The target was a bacterial protein carrying a dinitrogenase iron-molybdenum cofactor biosynthesis domain. Its site combined exposed loops and short helices, offering aromatic rings, accessible backbone and several positive charges. The starting minibinder, 87 residues long, met it mainly with its second helix and the loops on either side.

Target sequence: MKIAIPLFKERVSPHFGSSSRLLLVETNGRKISQEAKWEVGAGSPVEMARRLVDLGVEKLICGGIQSYCKEWLIKKGLIVVDNQKGAAEEIIRNLLQSER

Starting binder: SKRLFRKLKKLLKKLLRMGDYDFNYSEDQYEDAFEQLAETFEANGPDGAGPEEDDEDIRVPPSARPSPSFRRAARAFLRIYRLYRAA

Predicted structure:
């Protein structure tokens, strides 16, 4: 599963469209098979949303997100887990422990 | 400092609602949220990330586009944030 987390510092970005960094995690079962941090530059929420689809992201874990972006991502087949907070690595660890 | 925090919280919520954000911050998220928004306005001016263009399937609500009232609120936010950081 390919998971994306927009970052502010090492935490989940409070504002989806304002993030310039993505944590990209690919999982195989309960294990991380790949992990990368991408500098995506300053952009708009629309640009970030399209980038997630183009990257083949399946799950977005984010903080606040524009409703129009969330609706579009869901329409494209992404699972959007919004209103999350805290250290991104801790969220990934907890996710792998509690889900398959 | 507590008074300035509350003012920033109200302005943040106003700005995010204008931008069509769906959010539910806990109290411990507001410091990061203030800082991230301030950095965006400092880098890009009071328009934030700049004007958004519609995509074929992504329609930006008219109310989410930068407006004079949004710009006024953004400048007020930056002014109060600077006072908050200095305190």
């Amino acid at each position: 599963m390919k998971i994306a987390i927009p970052l502010f510092k090492e935490r989940v970005s409070p504002h989806f469209g304002s993030s310039s960094r993505l944590l990209l995690v690919e999982t195989n079962g309960r294990k991380i098979s790949q992990e990368a941090k991408w500098e995506v530059g300053a952009g708009s929420p629309v640009e970030m949303a399209r980038r997630l689809v183009d990257l083949g992201v399946e799950k977005l874990i984010c903080g606040g997100i524009q409703s129009y972006c969330k609706e579009w991502l869901i329409k494209k087949g992404l699972i959007v887990v919004d209103n999350q907070k805290g250290a991104a690595e801790e969220i990934i660890r907890n996710l792998l422990q509690s889900e398959r | 400092s507590k008074r300035l925090f509350r003012k920033l919280k109200k302005l943040l919520k106003k700005l995010l609602r204008m931008g069509d954000y769906d959010f539910n911050y806990s109290e411990d998220q507001y410091e990061d949220a203030f800082e991230q928004l301030a950095e965006t306005f400092e880098a890009n001016g009071p328009d934030g990330a700049g004007p958004e263009e519609d995509d074929e399937d992504i329609r930006v609500p008219p109310s989410a586009r930068p407006s004079p009232s949004f710009r006024r609120a953004a400048r007020a936010f930056l002014r109060i944030y600077r006072l908050y950081r200095a305190a």

The binder's second helix lay across target F8, P14 and H15. The preceding loop followed target G64 to Y68, and the following loop reached target V46 and W72. Nothing was measured in a lab: every structure and outcome came from a computational model. Mutations always refer to the binder, and the starting design was the first lead.

## Mutant 1

With D20->G and D22->E, the current lead was predicted to be roughly matched as a binder. G20 kept the backbone hydrogen bond to target S67 but lost hold of target Y68. The longer E22 added a hydrogen bond to S67, so a loss and a gain may have cancelled. Neither mutation was kept.

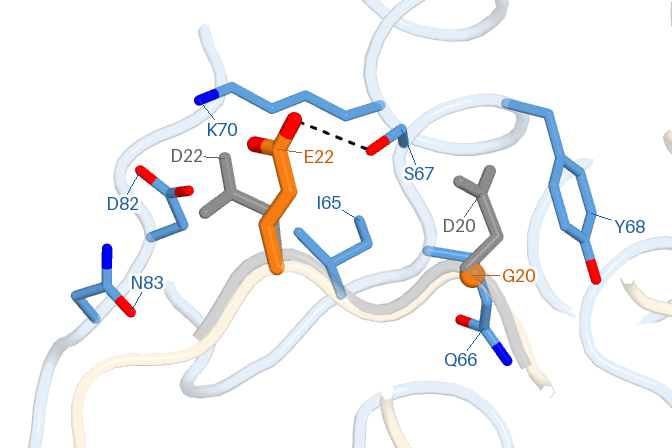
D20->G and D22->E near target I65, S67 and Y68, with old side chains gray, new ones orange and target residues blue. These views use one predicted model apiece and draw its polar contacts as dashes; some don't hold up in repeat predictions, and the text doesn't count them.

## Mutant 2

For Y21->Q, E35->W, D57->W and P61->Y, the computed result was a large loss against the current lead. The model could not place this mutant reliably, so its contacts were unknown. Y21 had nestled against target H15 and G64 to Q66, while E35 and D57 had paired with target K9 and K76. Removing that ring and those charges plausibly hurt.

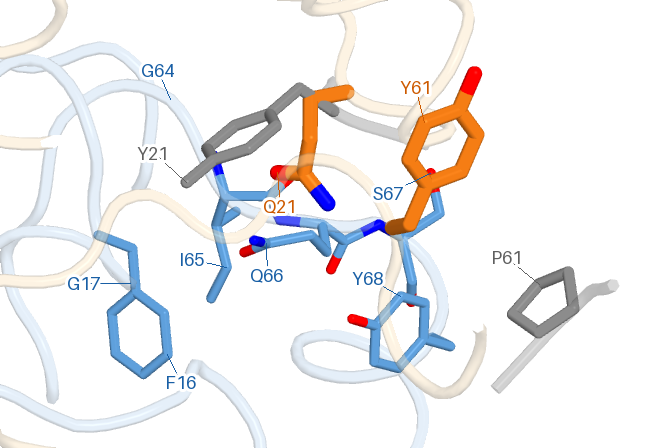
Y21->Q and P61->Y, laid onto the earlier design's pose, near target G64 to Y68.

## Mutant 3

Following G19->A, the target was expected to be bound about as well as by the current lead. In the first helix, glycine and alanine alike only grazed target Q66 and Y68, leaving the added methyl little to do. The lead stayed unchanged.

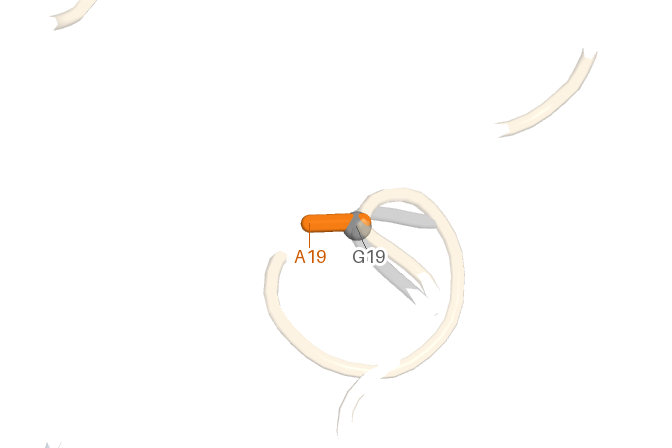
G19->A, with no target residue close enough to be drawn.

## Mutant 4

The verdict on D22->E and Q29->V was improved predicted binding. E22 kept its backbone bond to target I65, hydrogen-bonded to target S67 and this time formed a salt bridge with target K70. V29, in the second helix, touched target P14 as well as K85. Glutamate's extra reach may have helped, though neither mutation was isolated. This mutant became the current lead.

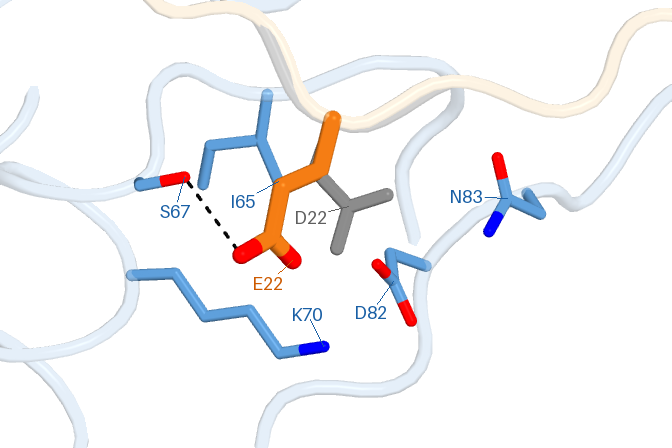
D22->E beside target I65, S67, K70 and D82.

## Mutant 5

Against F23->T and E35->N, the current lead remained the better predicted binder. T23 gained a hydrogen bond to target N83, which the phenylalanine had only brushed. Neutral N35 still touched target F8 but gave up the salt bridge to target K9, perhaps the costlier change.

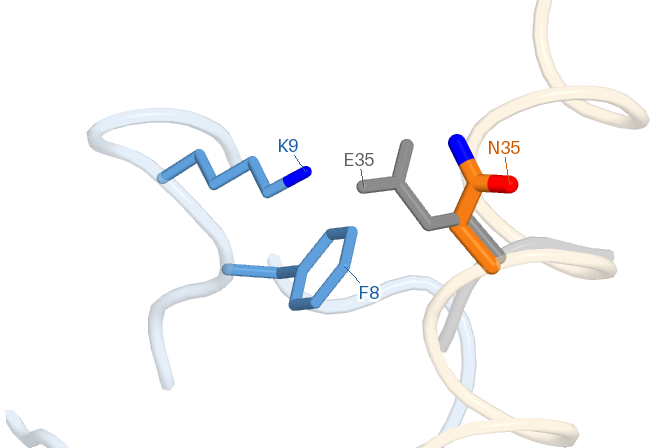
E35->N beside target F8 and K9.

## Mutant 6

Modelling E35->A with T40->V gave a loss relative to the current lead. V40 settled against target S18, but A35 could not pair with target K9, and binder E39 slipped off target F8. Again, the missing negative charge was a reasonable suspect.

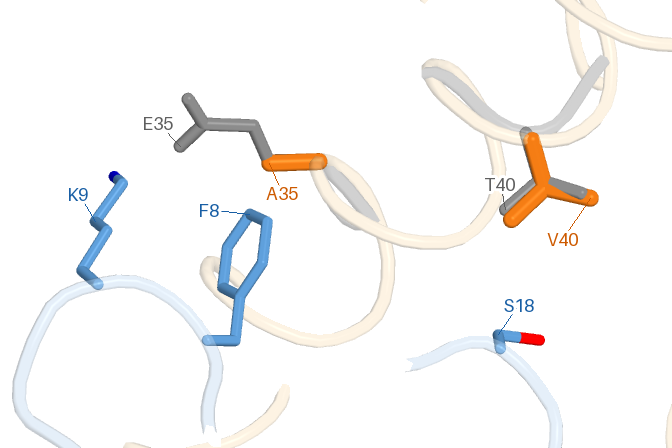
E35->A and T40->V near target F8, K9 and S18.

## Mutant 7

After L12->N, Y25->T, Q36->N and A49->Y, the target was predicted to be bound far worse than by the current lead. Y25 had rested against target P14 and H15 and hydrogen-bonded to both; the small threonine made no lasting contact. N36 kept the glutamine's hydrogen bonds, and positions 12 and 49 stayed peripheral, making the lost tyrosine the likeliest cause.

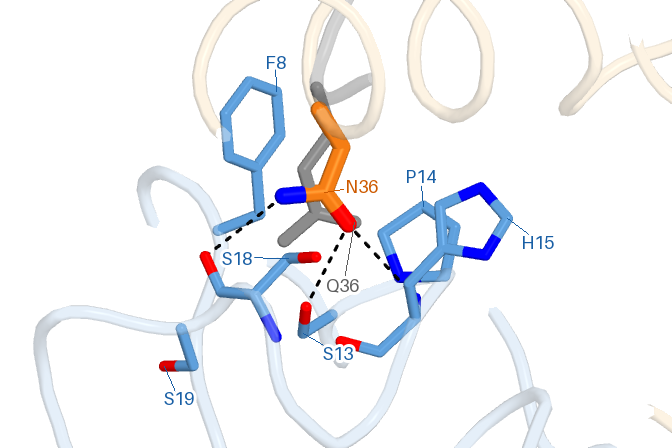
Q36->N among target F8, S13, P14, H15 and S18.

## Mutant 8

G19->A, D28->E, V29->Q and G50->L together brought greatly improved predicted binding. E28 preserved the salt bridge to target K85, the restored Q29 let go of target P14, A19 remained marginal, and L50 had no stable target contact.

The gains appeared elsewhere: binder D20 closed against target S67, binder T40 hydrogen-bonded to target S18, and binder P51 met target P45. Replacing flexible glycines may have steadied the binder, but no single mutation could be credited. All four were carried into the new lead.

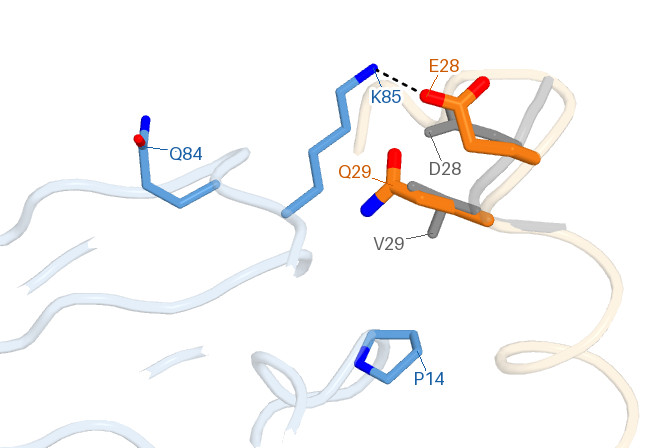
D28->E and V29->Q near target P14, Q84 and K85.

## Mutant 9

With E22->F and Y25->L, the current lead was by far the better predicted binder. F22 retained the backbone bond to target I65 but could neither hydrogen-bond to target S67 nor pair with target K70. L25, like the earlier threonine, lost target P14 and H15, suggesting that hydrophobicity alone could not replace tyrosine's ring and hydroxyl.

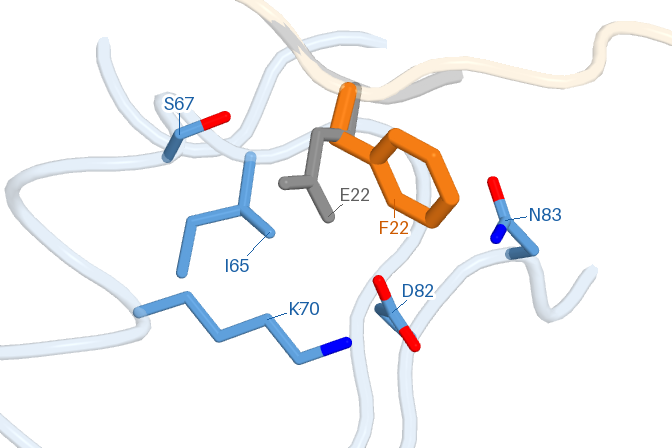
E22->F beside target I65, S67 and K70.

## Mutant 10

The computed result for F23->L, E28->G, E35->K and Q36->S was a large loss relative to the current lead. G28 abandoned target K85, and K35 put a positive charge beside target K9. The short S36 lost the glutamine's hydrogen bonds to target S13 and H15, while L23 drifted out of contact. Several of these changes could have contributed.

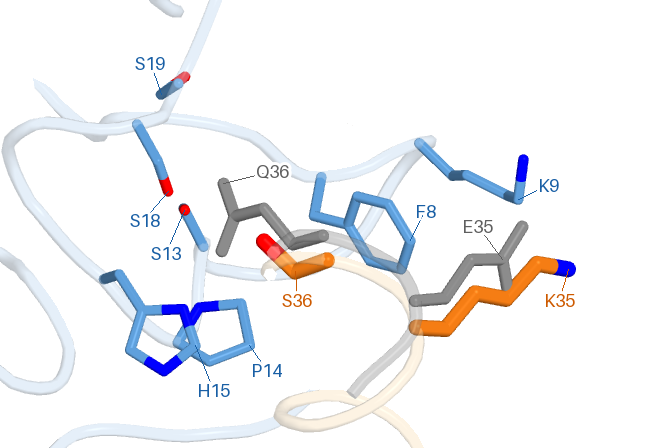
E35->K and Q36->S near target F8, K9, S13 and H15.

## Mutant 11

Following D20->S and L50->Y, the target was expected to be bound much worse than by the current lead. S20 kept its backbone bond to target S67 but lost the aspartate's other hydrogen bonds to the S67 and Y68 backbone. Y50 merely skimmed target S44 and Y68. Since glycine at 20 had been tolerated in mutant 1, the aspartate's loss might not have been the whole explanation.

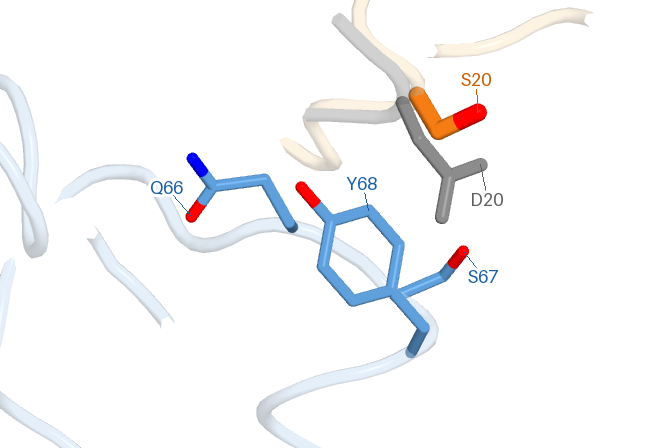
D20->S beside target Q66, S67 and Y68.

## Mutant 12

D57->V with I58->E gave much poorer predicted binding. I58 had occupied the hydrophobic patch of target V46, Y68 and W72, and the charged glutamate withdrew from it. V57 took over those contacts but could not keep the aspartate's charge, and this substitute arrangement apparently fell short.

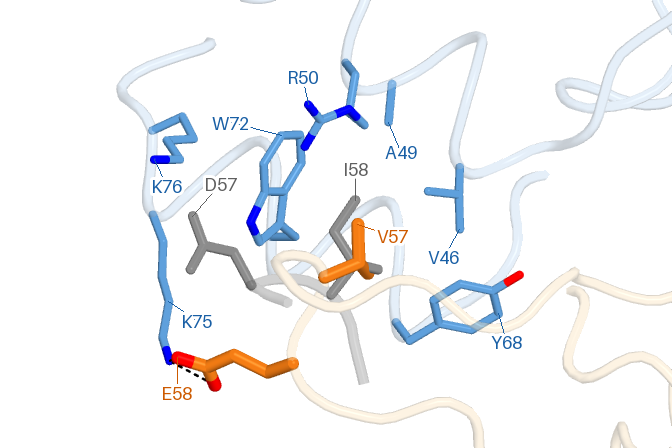
D57->V and I58->E near target V46, Y68 and W72.

## Mutant 13

Faced with E22->D, P51->V, I58->T and P61->H, the current lead stayed far ahead in predicted binding. The shorter D22 no longer reached target S67 or K70, V51 left target P45 and V46, and T58 lost target Y68, although H61 still touched it. Both loops seemed to have loosened.

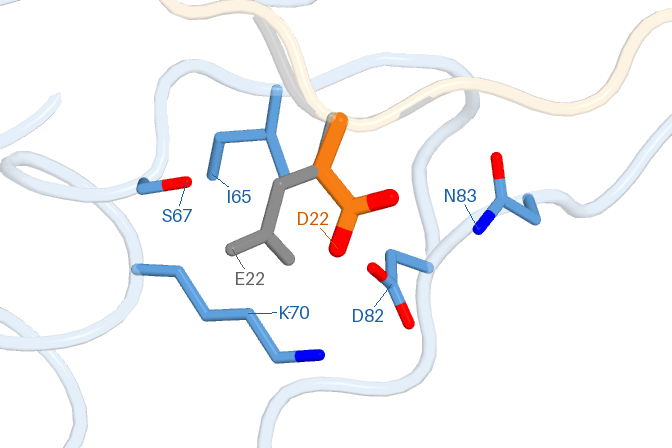
E22->D beside target I65, S67, K70 and D82.

## Mutant 14

For A33->K and E39->D, the modelled result was a loss against the current lead. K33 kept the backbone bond to target H15 but lost alanine's contact with target P14, and the shorter D39 hardly reached target F8. Binder E22 also lost its bonds to target I65 and S67, so the long lysine may have shifted the binder's seating.

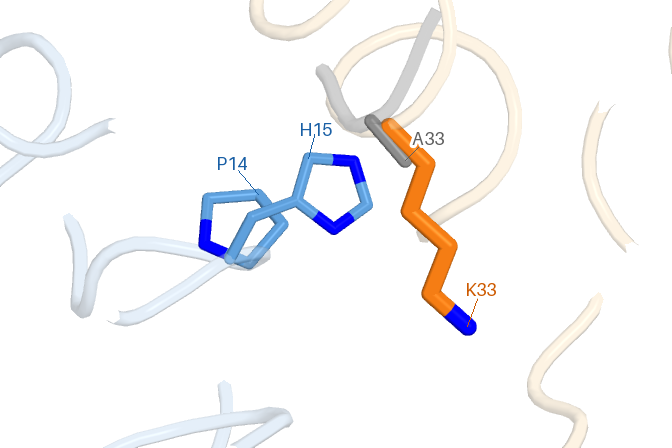
A33->K beside target P14 and H15.

## Mutant 15

After E56->P, the target was predicted to be bound better than by the current lead. Neither residue held a lasting target contact, though nearby binder E53 gained a hydrogen bond to target S44 while approaching the like-charged target E47. Proline restricts the backbone and may have steadied this loop. This mutant became the current lead.

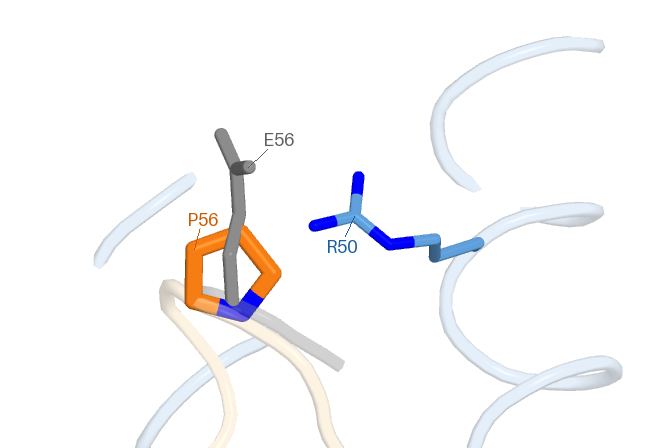
E56->P near target R50.

## Mutant 16

The verdict on Y21->H, E35->V, D57->Q and V60->F was much poorer predicted binding. H21 found backbone bonds to target G64 and I65 but lost tyrosine's bonds to target G17 and Q66. V35 forfeited the bridge to target K9. Q57 hydrogen-bonded to target W72 and F60 added contact with target V46, apparently without compensating.

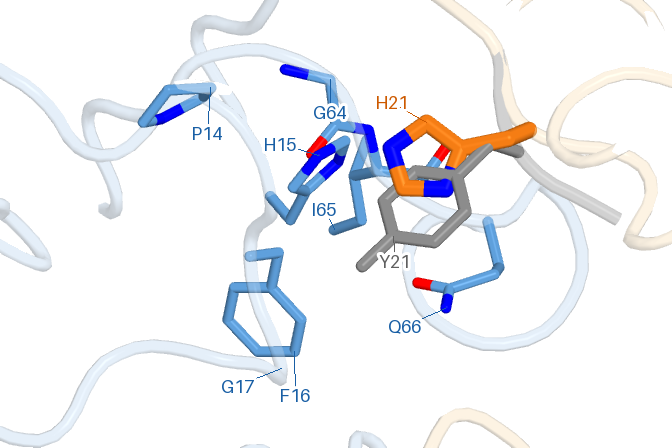
Y21->H among target H15, G17, G64, I65 and Q66.

## Mutant 17

Against Q29->E and V60->P, the current lead was much the better predicted binder. Despite its complementary charge, E29 only grazed target K85, where glutamine had rested. P60 still touched target Y68, but binder P51 and E53 lost their hold on target S44 to V46. Proline here may have distorted the loop.

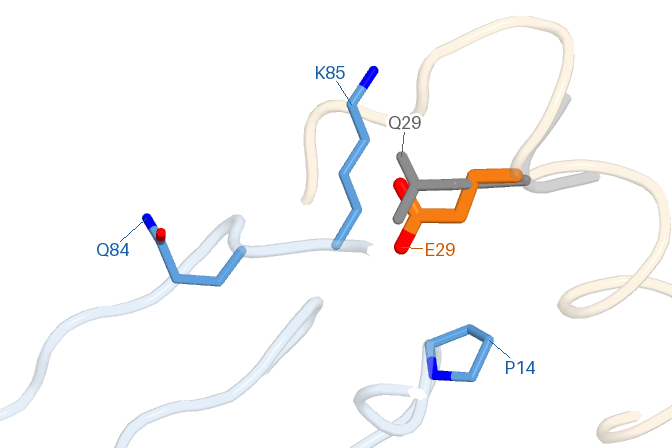
Q29->E near target P14, Q84 and K85.

## Mutant 18

Modelling A33->L, P51->A, I58->L and R59->H gave a large loss relative to the current lead. L33 lost the backbone bond to target H15, and A51 lost target P45. L58 kept isoleucine's partners, and H59 remained marginal. Binder L16 also left target H15, hinting at crowding by L33, though the contacts did not settle the cause.

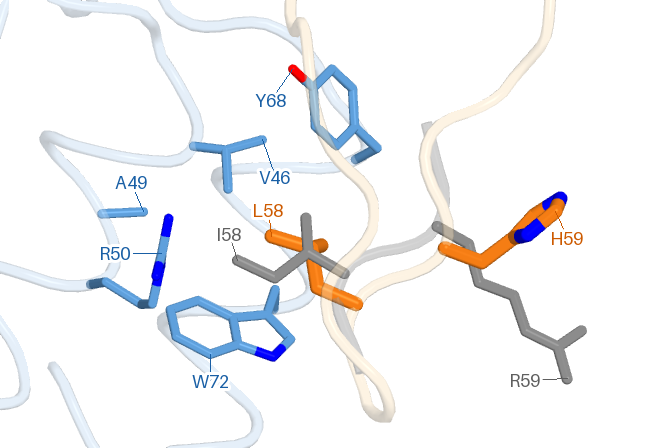
I58->L and R59->H near target V46, Y68 and W72.

## What the predictions favored

The best design was mutant 15, carrying G19->A, D22->E, D28->E, G50->L and E56->P. It had a confidently modelled interface and was predicted to bind far better than the start.

Final binder: SKRLFRKLKKLLKKLLRMADYEFNYSEEQYEDAFEQLAETFEANGPDGALPEEDDPDIRVPPSARPSPSFRRAARAFLRIYRLYRAA

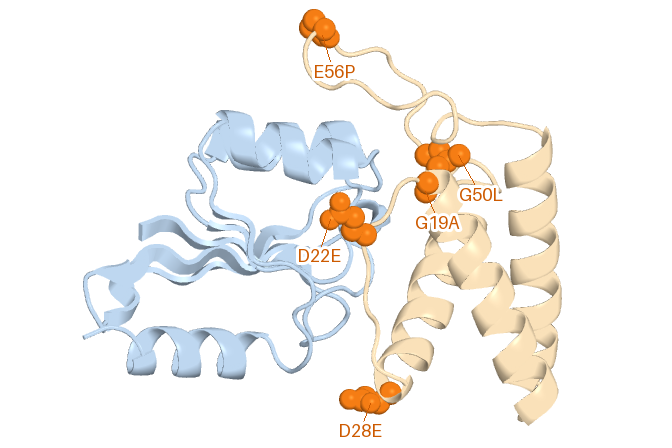
The whole final complex, with the target pale blue, the binder pale orange and side chains that differ from the start as orange spheres.

Most mutations were tested in groups, so these preferences were largely inferences. Around target P14, H15 and G64 to Q66, the predictions favored tyrosines at binder positions 21 and 25, which combined ring contact with hydrogen bonding. They also favored a small alanine at 33 and a glutamine at 36 reaching target S13 and H15.

The target's positive charges suited acidic partners: binder E22 for K70, E28 for K85, E35 for K9 and D32 for R11, although D32 was never varied. Binder D20 and E22 held the backbone around target I65 to Y68. The hydrophobic surface of target P45, V46, Y68 and W72 suited binder P51, I58, V60 and P61, with a possibly stiffening proline at 56.

The predictions argued against replacing either tyrosine, removing or reversing the charge at 35, shortening 22 or 36, enlarging 33, putting a polar residue at 58 or placing proline at 60.